Biochemist: The target is 6,7-dimethyl-8-ribityllumazine synthase from unclassified Verrucomicrobiota.

Target sequence: MSRNFPQSPEQSLLFSEEAPLITIIASEYNASFVDAMLEQTQQELRKLDSRTIIKVIRVPGALEIPLLVKLVAERHKSSAIIALGVIIRGETAHADLIAEAITHALLNLSLDYCLPVIHEVLLLNNEEQAQVRCVNGPLYRGVEAARAAIGAIAATRFI

Starting binder: GDDDGGGPGETPRERIIRILRRMRNLALAQAYAVDRVIQRLKDKLYDLERDKDNPDAAELAALLKAAIAKAQALFDKYMEQHQYYLEEIRELQ

Predicted complex (target, then binder):
Amino acid sequence: MSRNFPQSPEQSLLFSEEAPLITIIASEYNASFVDAMLEQTQQELRKLDSRTIIKVIRVPGALEIPLLVKLVAERHKSSAIIALGVIIRGETAHADLIAEAITHALLNLSLDYCLPVIHEVLLLNNEEQAQVRCVNGPLYRGVEAARAAIGAIAATRFI
Amino acid sequence: GDDDGGGPGETPRERIIRILRRMRNLALAQAYAVDRVIQRLKDKLYDLERDKDNPDAAELAALLKAAIAKAQALFDKYMEQHQYYLEEIRELQ
């Protein structure tokens, strides 16, 4: 066993006396965009509440996300689940149908488990839209996902 | 009835801390609900300013910018309230 270190002072505690557990389920499809969002989400969560426990699960594509949300909701005590994905029109003939199916599935899972599910599976027209929302800004969806998760947890704990 | 959720044997100090924690959580929830609105408005503004075919783009952008500024002020207010409750809790612990 290593040395007994003093605990670091708590610097960024926004709420909750119990550290929130947040599970991020991120698709590997369009990895350059999704990985950038994932990094932003993790960094923002740590800034918002330094005690946040983050678990990351990767899935091959966006269609696999709802199954993993269900499994996590059934098996773990996550305070919220964040779904990250990028679908760009033109990469598949069925992009709108896939995005709609995912949206309905994630909403139903959130309601079924009374658990915040933050939906950031983006349906975008082109890579420029993905760059400005996932990578370069100024529309940082990964940051927004973190903030939405913290806000949803706060709301559930107020009630 | 007493809906603040206190238990038997709770001291007055513990009751105040519990109430402050609820108010802290409410302020945070309100702040990030407003932040969600701000981000949706910024997303719309970004695309609007790139829409060369919209003759009303300048007028609509001005309205969006005003709404964003108003929402930002509200976000700042809720975050100030959140910070206030955090400090009150720390002083009592």
């Amino acid at each position: 066993m290593s040395r007994n270190f003093p605990q670091s002072p708590e610097q960024s505690l926004l709420f909750s006396e119990e550290a929130p557990l947040i599970t991020i389920i991120a698709s590997e499809y369009n990895a350059s965009f999704v990985d950038a969002m994932l990094e932003q989400t993790q960094q923002e969560l740590r800034k918002l509440d330094s005690r946040t426990i983050i678990k990351v699960i990767r899935v091959p594509g966006a269609l696999e996300i709802p199954l993993l949300v269900k499994l996590v909701a059934e098996r773990h005590k996550s305070s919220a689940i964040i779904a990250l994905g990028v679908i760009i029109r033109g990469e598949t003939a069925h992009a709108d149908l896939i995005a709609e199916a995912i949206t309905h599935a994630l909403l139903n899972l959130s309601l079924d488990y009374c658990l915040p599910v933050i939906h950031e599976v983006l349906l975008l027209n082109n890579e420029e839209q993905a760059q400005v929302r996932c990578v370069n800004g100024p529309l940082y969806r990964g940051v927004e996902a973190a903030r939405a998760a913290i806000g949803a947890i706060a709301a559930t704990r107020f009630i | 009835g007493d809906d603040d959720g206190g238990g038997p044997g709770e001291t007055p100090r513990e009751r105040i801390i519990r109430i402050l924690r609820r108010m802290r959580n409410l302020a945070l929830a309100q702040a990030y609900a407003v932040d969600r609105v701000i981000q949706r408005l910024k997303d719309k503004l970004y695309d609007l300013e790139r829409d060369k075919d919209n003759p009303d783009a300048a007028e609509l952008a001005a309205l969006l910018k005003a709404a964003i500024a108003k929402a930002q002020a509200l976000f700042d207010k809720y975050m100030e309230q959140h910070q206030y409750y955090l400090e009150e809790i720390r002083e009592l612990q």

Structural biologist: Every structure and binding outcome here is a prediction about the interface, unsupported by any experiment.

Biochemist: What does D47N/L86I do to the binder?

Structural biologist: Computed binding goes down sharply. Binder D47 forms a salt bridge with target R133, while L86 only grazes target L13 and L14. Neutral asparagine gives up that charge pairing, a plausible cause, but the candidate has no reliable pose and the two mutations cannot be separated.

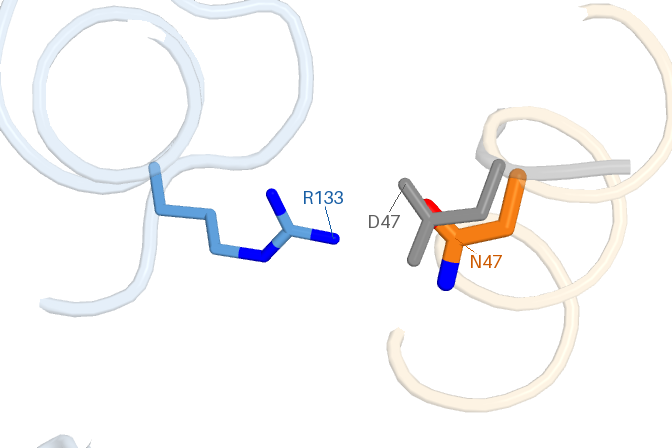
D47N near target R133, overlaid on the parent's pose, with the old side chain gray, the new one orange and target residues blue. Throughout, dashed lines are the polar contacts of just the one model drawn; the text goes by what most predictions agree on, which may be fewer bonds.

Biochemist: How about Y46M?

Structural biologist: It is predicted to bind far more weakly. Y46, on the binder's first helix, rests against target V132, P138 and L139. With methionine, no dependable pose emerges. A flexible chain may be a poor substitute for a broad ring on this nonpolar patch.

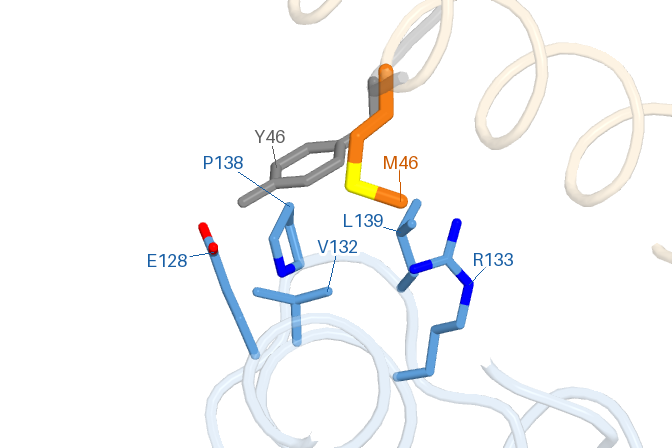
Y46M overlaid on the parent's pose, near target V132, P138 and L139.

Biochemist: And N25E/H82S?

Structural biologist: The pair is computed to be strongly unfavorable. Binder N25 lies against target F158; in a shifted pose, E25 instead touches target F15 and hydrogen-bonds to S16. On the second helix, S82 loses histidine's packing and backbone hydrogen bond with target L14. Binder R21 also loses its salt bridge to target E17. Either mutation could be responsible.

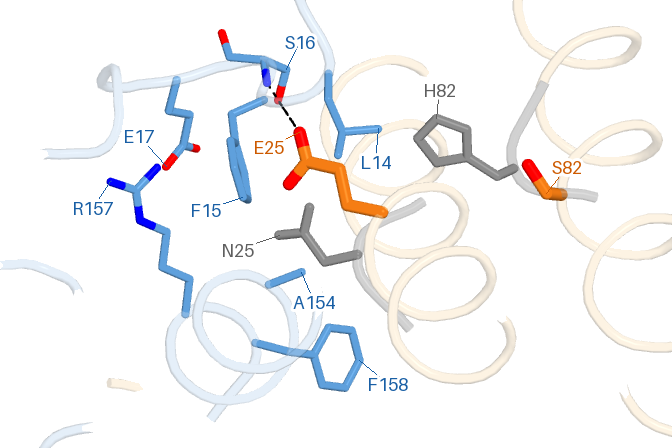
N25E/H82S with target L14, F15, S16 and F158.

Biochemist: What happens with N25R/Y32R?

Structural biologist: The candidate is much less likely to bind, by the model, and cannot be placed with confidence. Binder Y32 normally covers target R147, I150 and G151. Arginine would remove the ring and bring positive charge near R147, though disturbing N25's contact with target F158 may also matter.

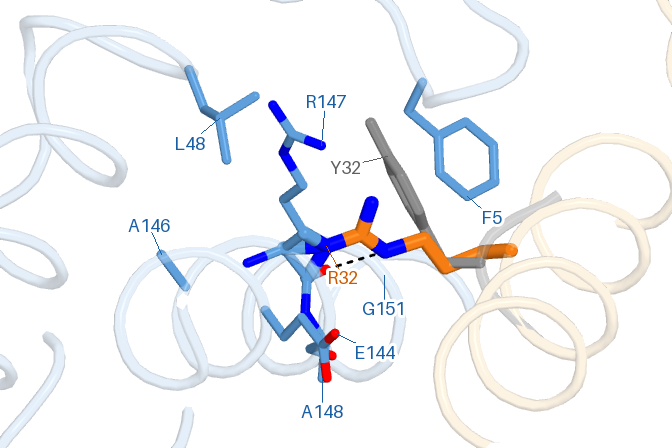
Y32R near target L48, R147 and G151.

Biochemist: What about Y46R?

Structural biologist: That is predicted to diminish binding greatly, again leaving no trustworthy pose. A charged side chain seems ill suited to target V132, P138 and L139. Since methionine also fares badly, I infer that tyrosine's shape matters as well as its nonpolar surface.

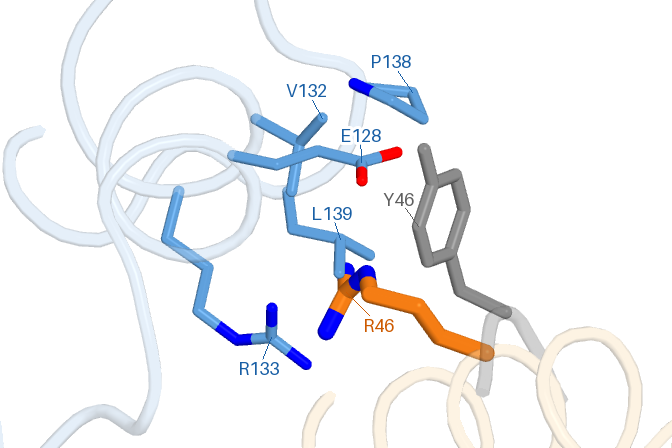
Y46R overlaid on the parent's pose, beside target V132, P138 and L139.

Biochemist: How does D43F fare?

Structural biologist: Computed binding falls steeply. Binder D43 forms salt bridges with target R133 and R141, whereas phenylalanine merely leans on L139 and R141. The pose moves, and binder Y46 loses target L139. New packing elsewhere against target F5 apparently cannot replace the negative charge between those arginines.

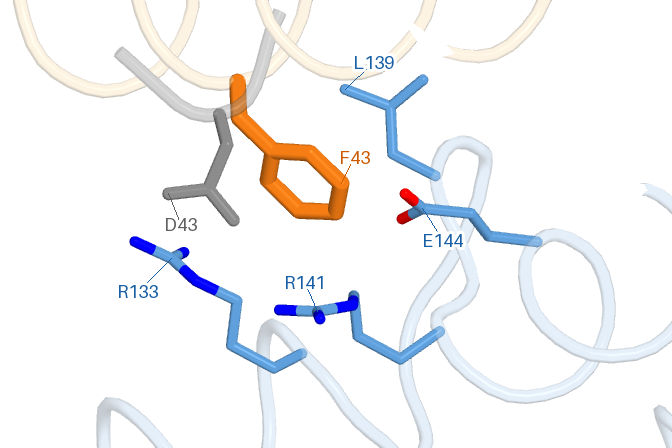
D43F with target R133, L139 and R141.

Biochemist: What is the effect of H82Y?

Structural biologist: Predicted binding is essentially unchanged, so the parent sequence stays. The pose shifts, and tyrosine still lies against target L14 but lacks histidine's hydrogen bond to its backbone. That suggests the bond is dispensable when packing remains.

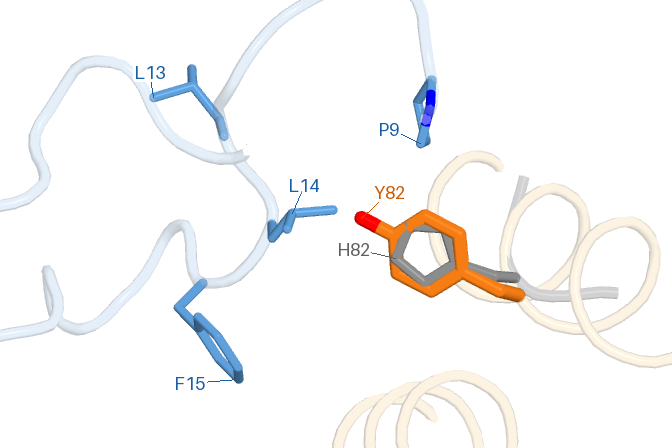
H82Y beside target L13, L14 and F15.

Biochemist: And M79W?

Structural biologist: Computed binding goes up, and this becomes the parent sequence. M79, on the second helix, has no lasting contact with the target, but the larger tryptophan reaches target Q11 and L14. As the pose adjusts, binder R24 gains a hydrogen bond to the backbone of target F15. Both the added surface and the repositioning may help.

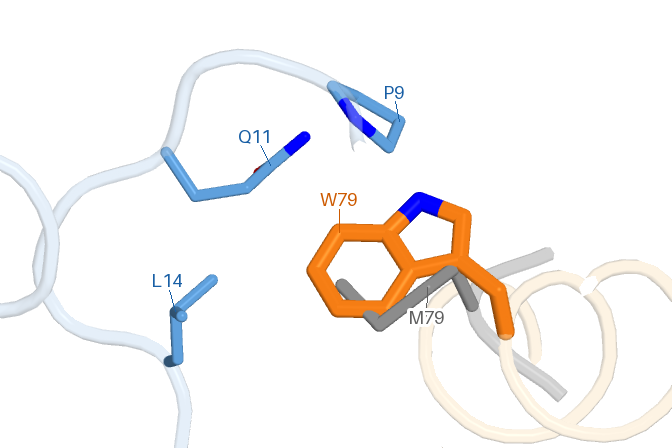
M79W with target P9, Q11 and L14.

Biochemist: What comes of Y32F/Q39N?

Structural biologist: It is predicted to bind more tightly, so both mutations join W79 in the parent sequence. Binder F32 keeps tyrosine's contacts and adds target F5 and L48; dropping the hydroxyl may suit these hydrophobic neighbors. Binder N39 stays against target E144 and adds a hydrogen bond to R3. The pose shifts, costing binder R36 its salt bridge with E144. Neither mutation can take sole credit.

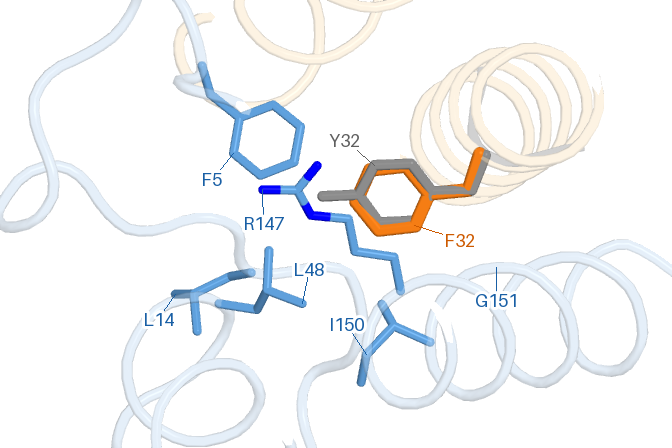
Y32F among target F5, L48, R147, I150 and G151.

Biochemist: Does A29S/Q83N change anything?

Structural biologist: Computed binding holds about level, and neither mutation is kept. Serine sits against target A154 and A155 just as binder A29 does, presumably being small enough to fit. Position 83 has no persistent target contact with either side chain. Elsewhere, hydrogen bonds to the target's L14–E17 loop are reshuffled.

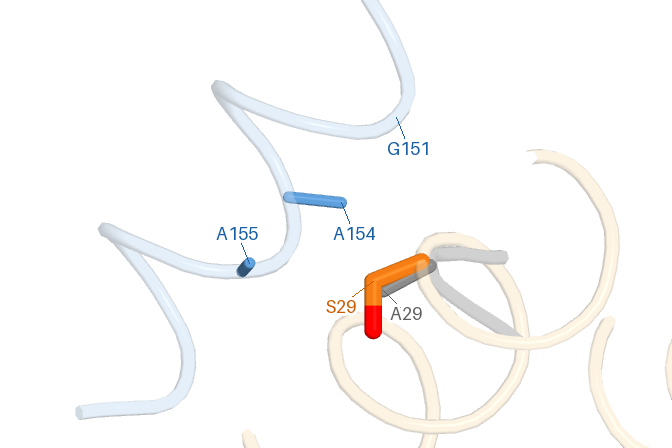
A29S next to target G151, A154 and A155.

Biochemist: How about R24N/D43R?

Structural biologist: The combination is computed to be highly unfavorable. Binder R24 lies along target L14 and F15, hydrogen-bonds to the F15 backbone and pairs with E17. D43 bridges target R133 and R141. The pose changes, and neither replacement holds on to the target. Asparagine is probably too short, and R43 would meet like charges, so both may contribute.

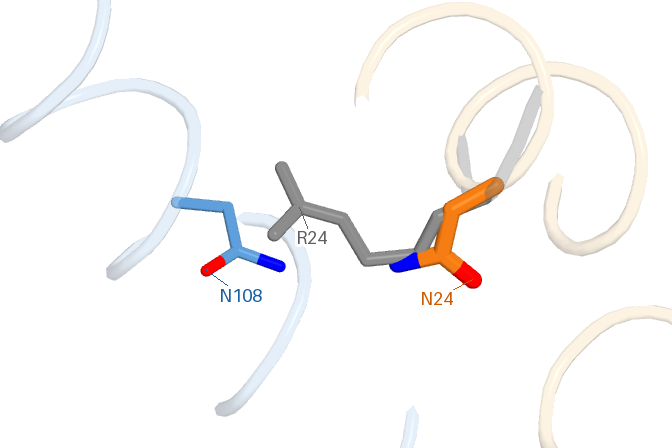
R24N with target N108, the parent binder overlaid on the new pose.

Biochemist: And R40K/Q72D?

Structural biologist: Predicted binding hardly moves, and the parent sequence is retained. Binder R40 pairs with target E144 but also sits near the positive R141; lysine engages neither. Binder Q72 only brushes target R3, while aspartate forms a salt bridge with it. These changes may cancel, or each may matter little.

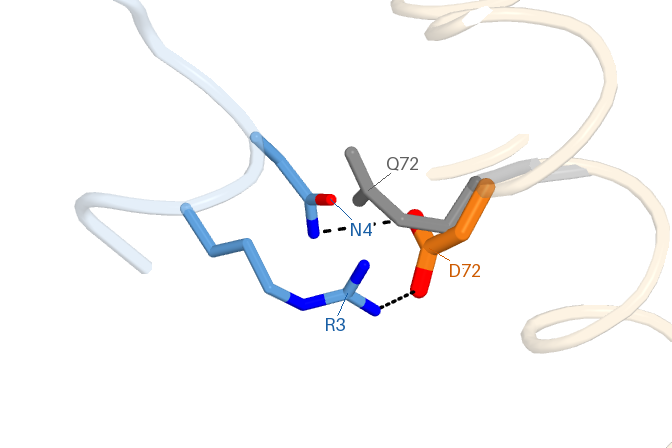
Q72D near target R3 and N4.

Biochemist: What does R21S do?

Structural biologist: It is about as likely to bind, by the model, and is not carried forward. The arginine's packing and salt bridge with target E17 give way to a hydrogen bond from serine to target S16. Binder N25 picks up a hydrogen bond to E17, which may compensate.

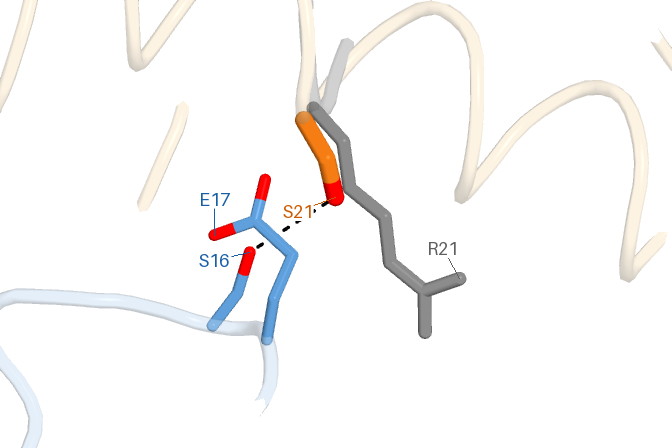
R21S beside target S16 and E17.

Biochemist: What about D35R/R40M?

Structural biologist: Computed binding drops a long way. Binder D35's salt bridge with target R147 becomes a close encounter between positive charges. Methionine loses R40's pairing with target E144, and the pose shifts. Because R40K/Q72D tolerates losing that pairing, I suspect the charge reversal, though it is not isolated.

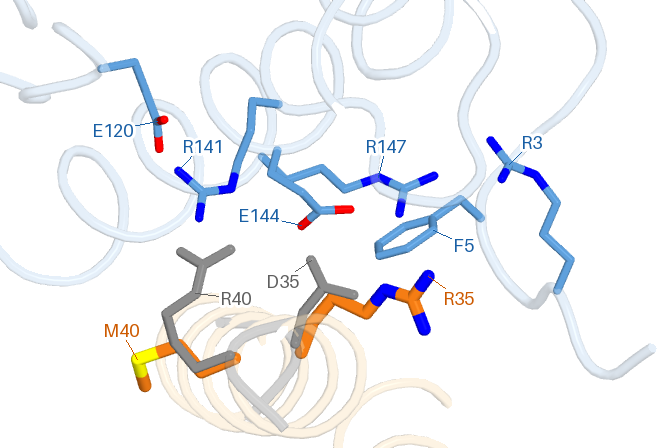
D35R/R40M with target R141, E144 and R147.

Biochemist: How does R24A/N25Q turn out?

Structural biologist: It is predicted to bind more weakly. Alanine gives up binder R24's hold on target L14, F15 and E17. At 25, glutamine trades target F158 for packing and a backbone hydrogen bond with A154. Binder R21 and L28 also lose target E17 and F15, respectively. A loosened grip on that loop is a likely reason, though either mutation could contribute.

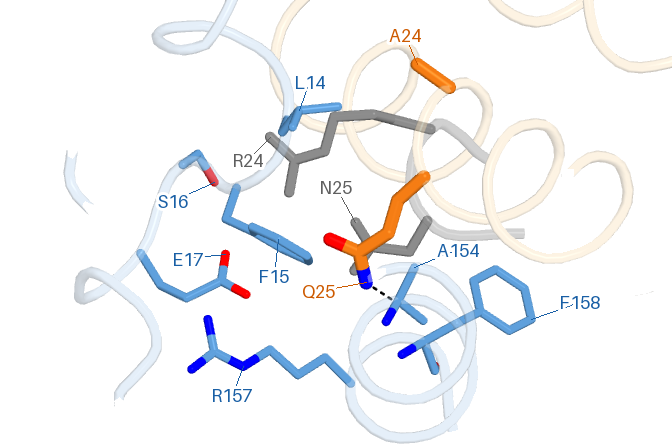
R24A/N25Q near target F15, E17, A154 and F158.

Biochemist: And D35E/D43L?

Structural biologist: This is predicted to diminish binding severely. Binder E35 preserves the salt bridge with target R147 and adds packing against it. Leucine touches target R133 but cannot make D43's salt bridges, and binder Y46 slips off target L139. Given the result for D43F, losing the aspartate looks the likelier cause.

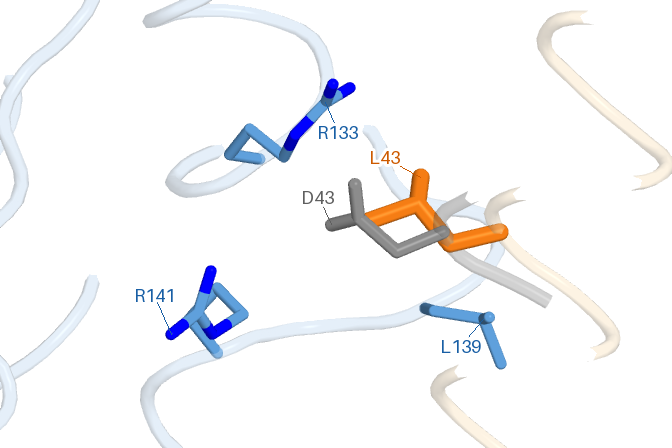
D43L with target R133, L139 and R141.

Biochemist: What happens with D35E/H82M?

Structural biologist: The pair is predicted to boost binding and enters the parent sequence. The longer binder E35 again lies along target R147 while keeping the salt bridge. Methionine replaces H82's backbone hydrogen bond to target L14 with nonpolar packing against that leucine. Either may supply the gain, but E35's presence here further implicates L43 in the previous drop.

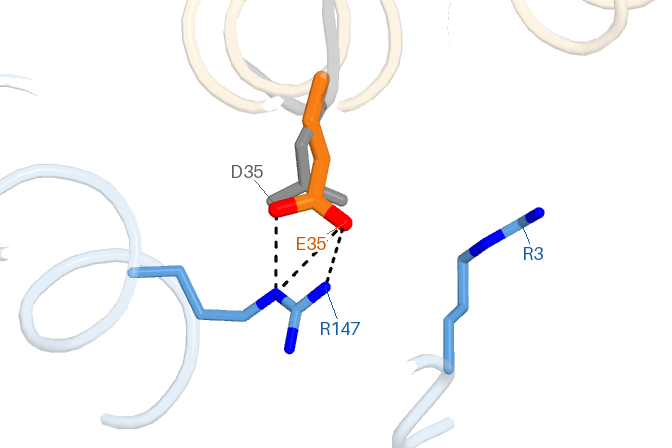
D35E near target R3 and R147.

Biochemist: Which design comes out best overall?

Structural biologist: That last candidate, carrying Y32F/D35E/Q39N/M79W/H82M. It is predicted to bind far more tightly than the starting binder, with a confidently modelled interface.

Final binder: GDDDGGGPGETPRERIIRILRRMRNLALAQAFAVERVINRLKDKLYDLERDKDNPDAAELAALLKAAIAKAQALFDKYWEQMQYYLEEIRELQ

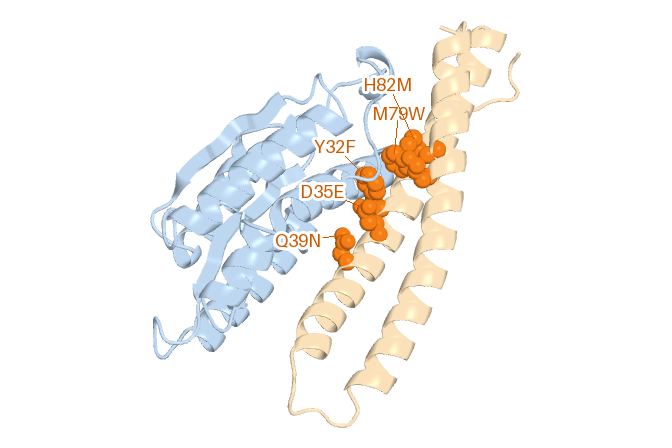
The final complex, with the target pale blue, the binder pale orange and side chains that differ from the start as orange spheres.

Biochemist: So what does this target want from a binder?

Structural biologist: The predictions favor a first helix that combines aromatic packing with matched charges. The clearest cases are tyrosine at binder position 46, against target V132, P138 and L139, and aspartate at 43, between target R133 and R141. Paired mutations also support acids at 47 and 35, facing target R133 and R147, phenylalanine at 32 against target L48 and I150, and arginine at 24 for the target's L14–E17 loop. Binder positions 22, 25 and 26 surround target F158, while a small residue at 29 fits against A154 and A155.

On the second helix, the model favors a sizeable side chain at 82, such as methionine, against target L14. Tryptophan at 79 improves computed binding, although its direct contacts do not persist in the final model. Positions 21, 40, 72 and 83 appear more tolerant.

The predictions argue against replacing the ring at 46, putting hydrophobic residues at 43, shortening R24, or placing arginine at 32, 35 or 43, where it faces the target's own arginines.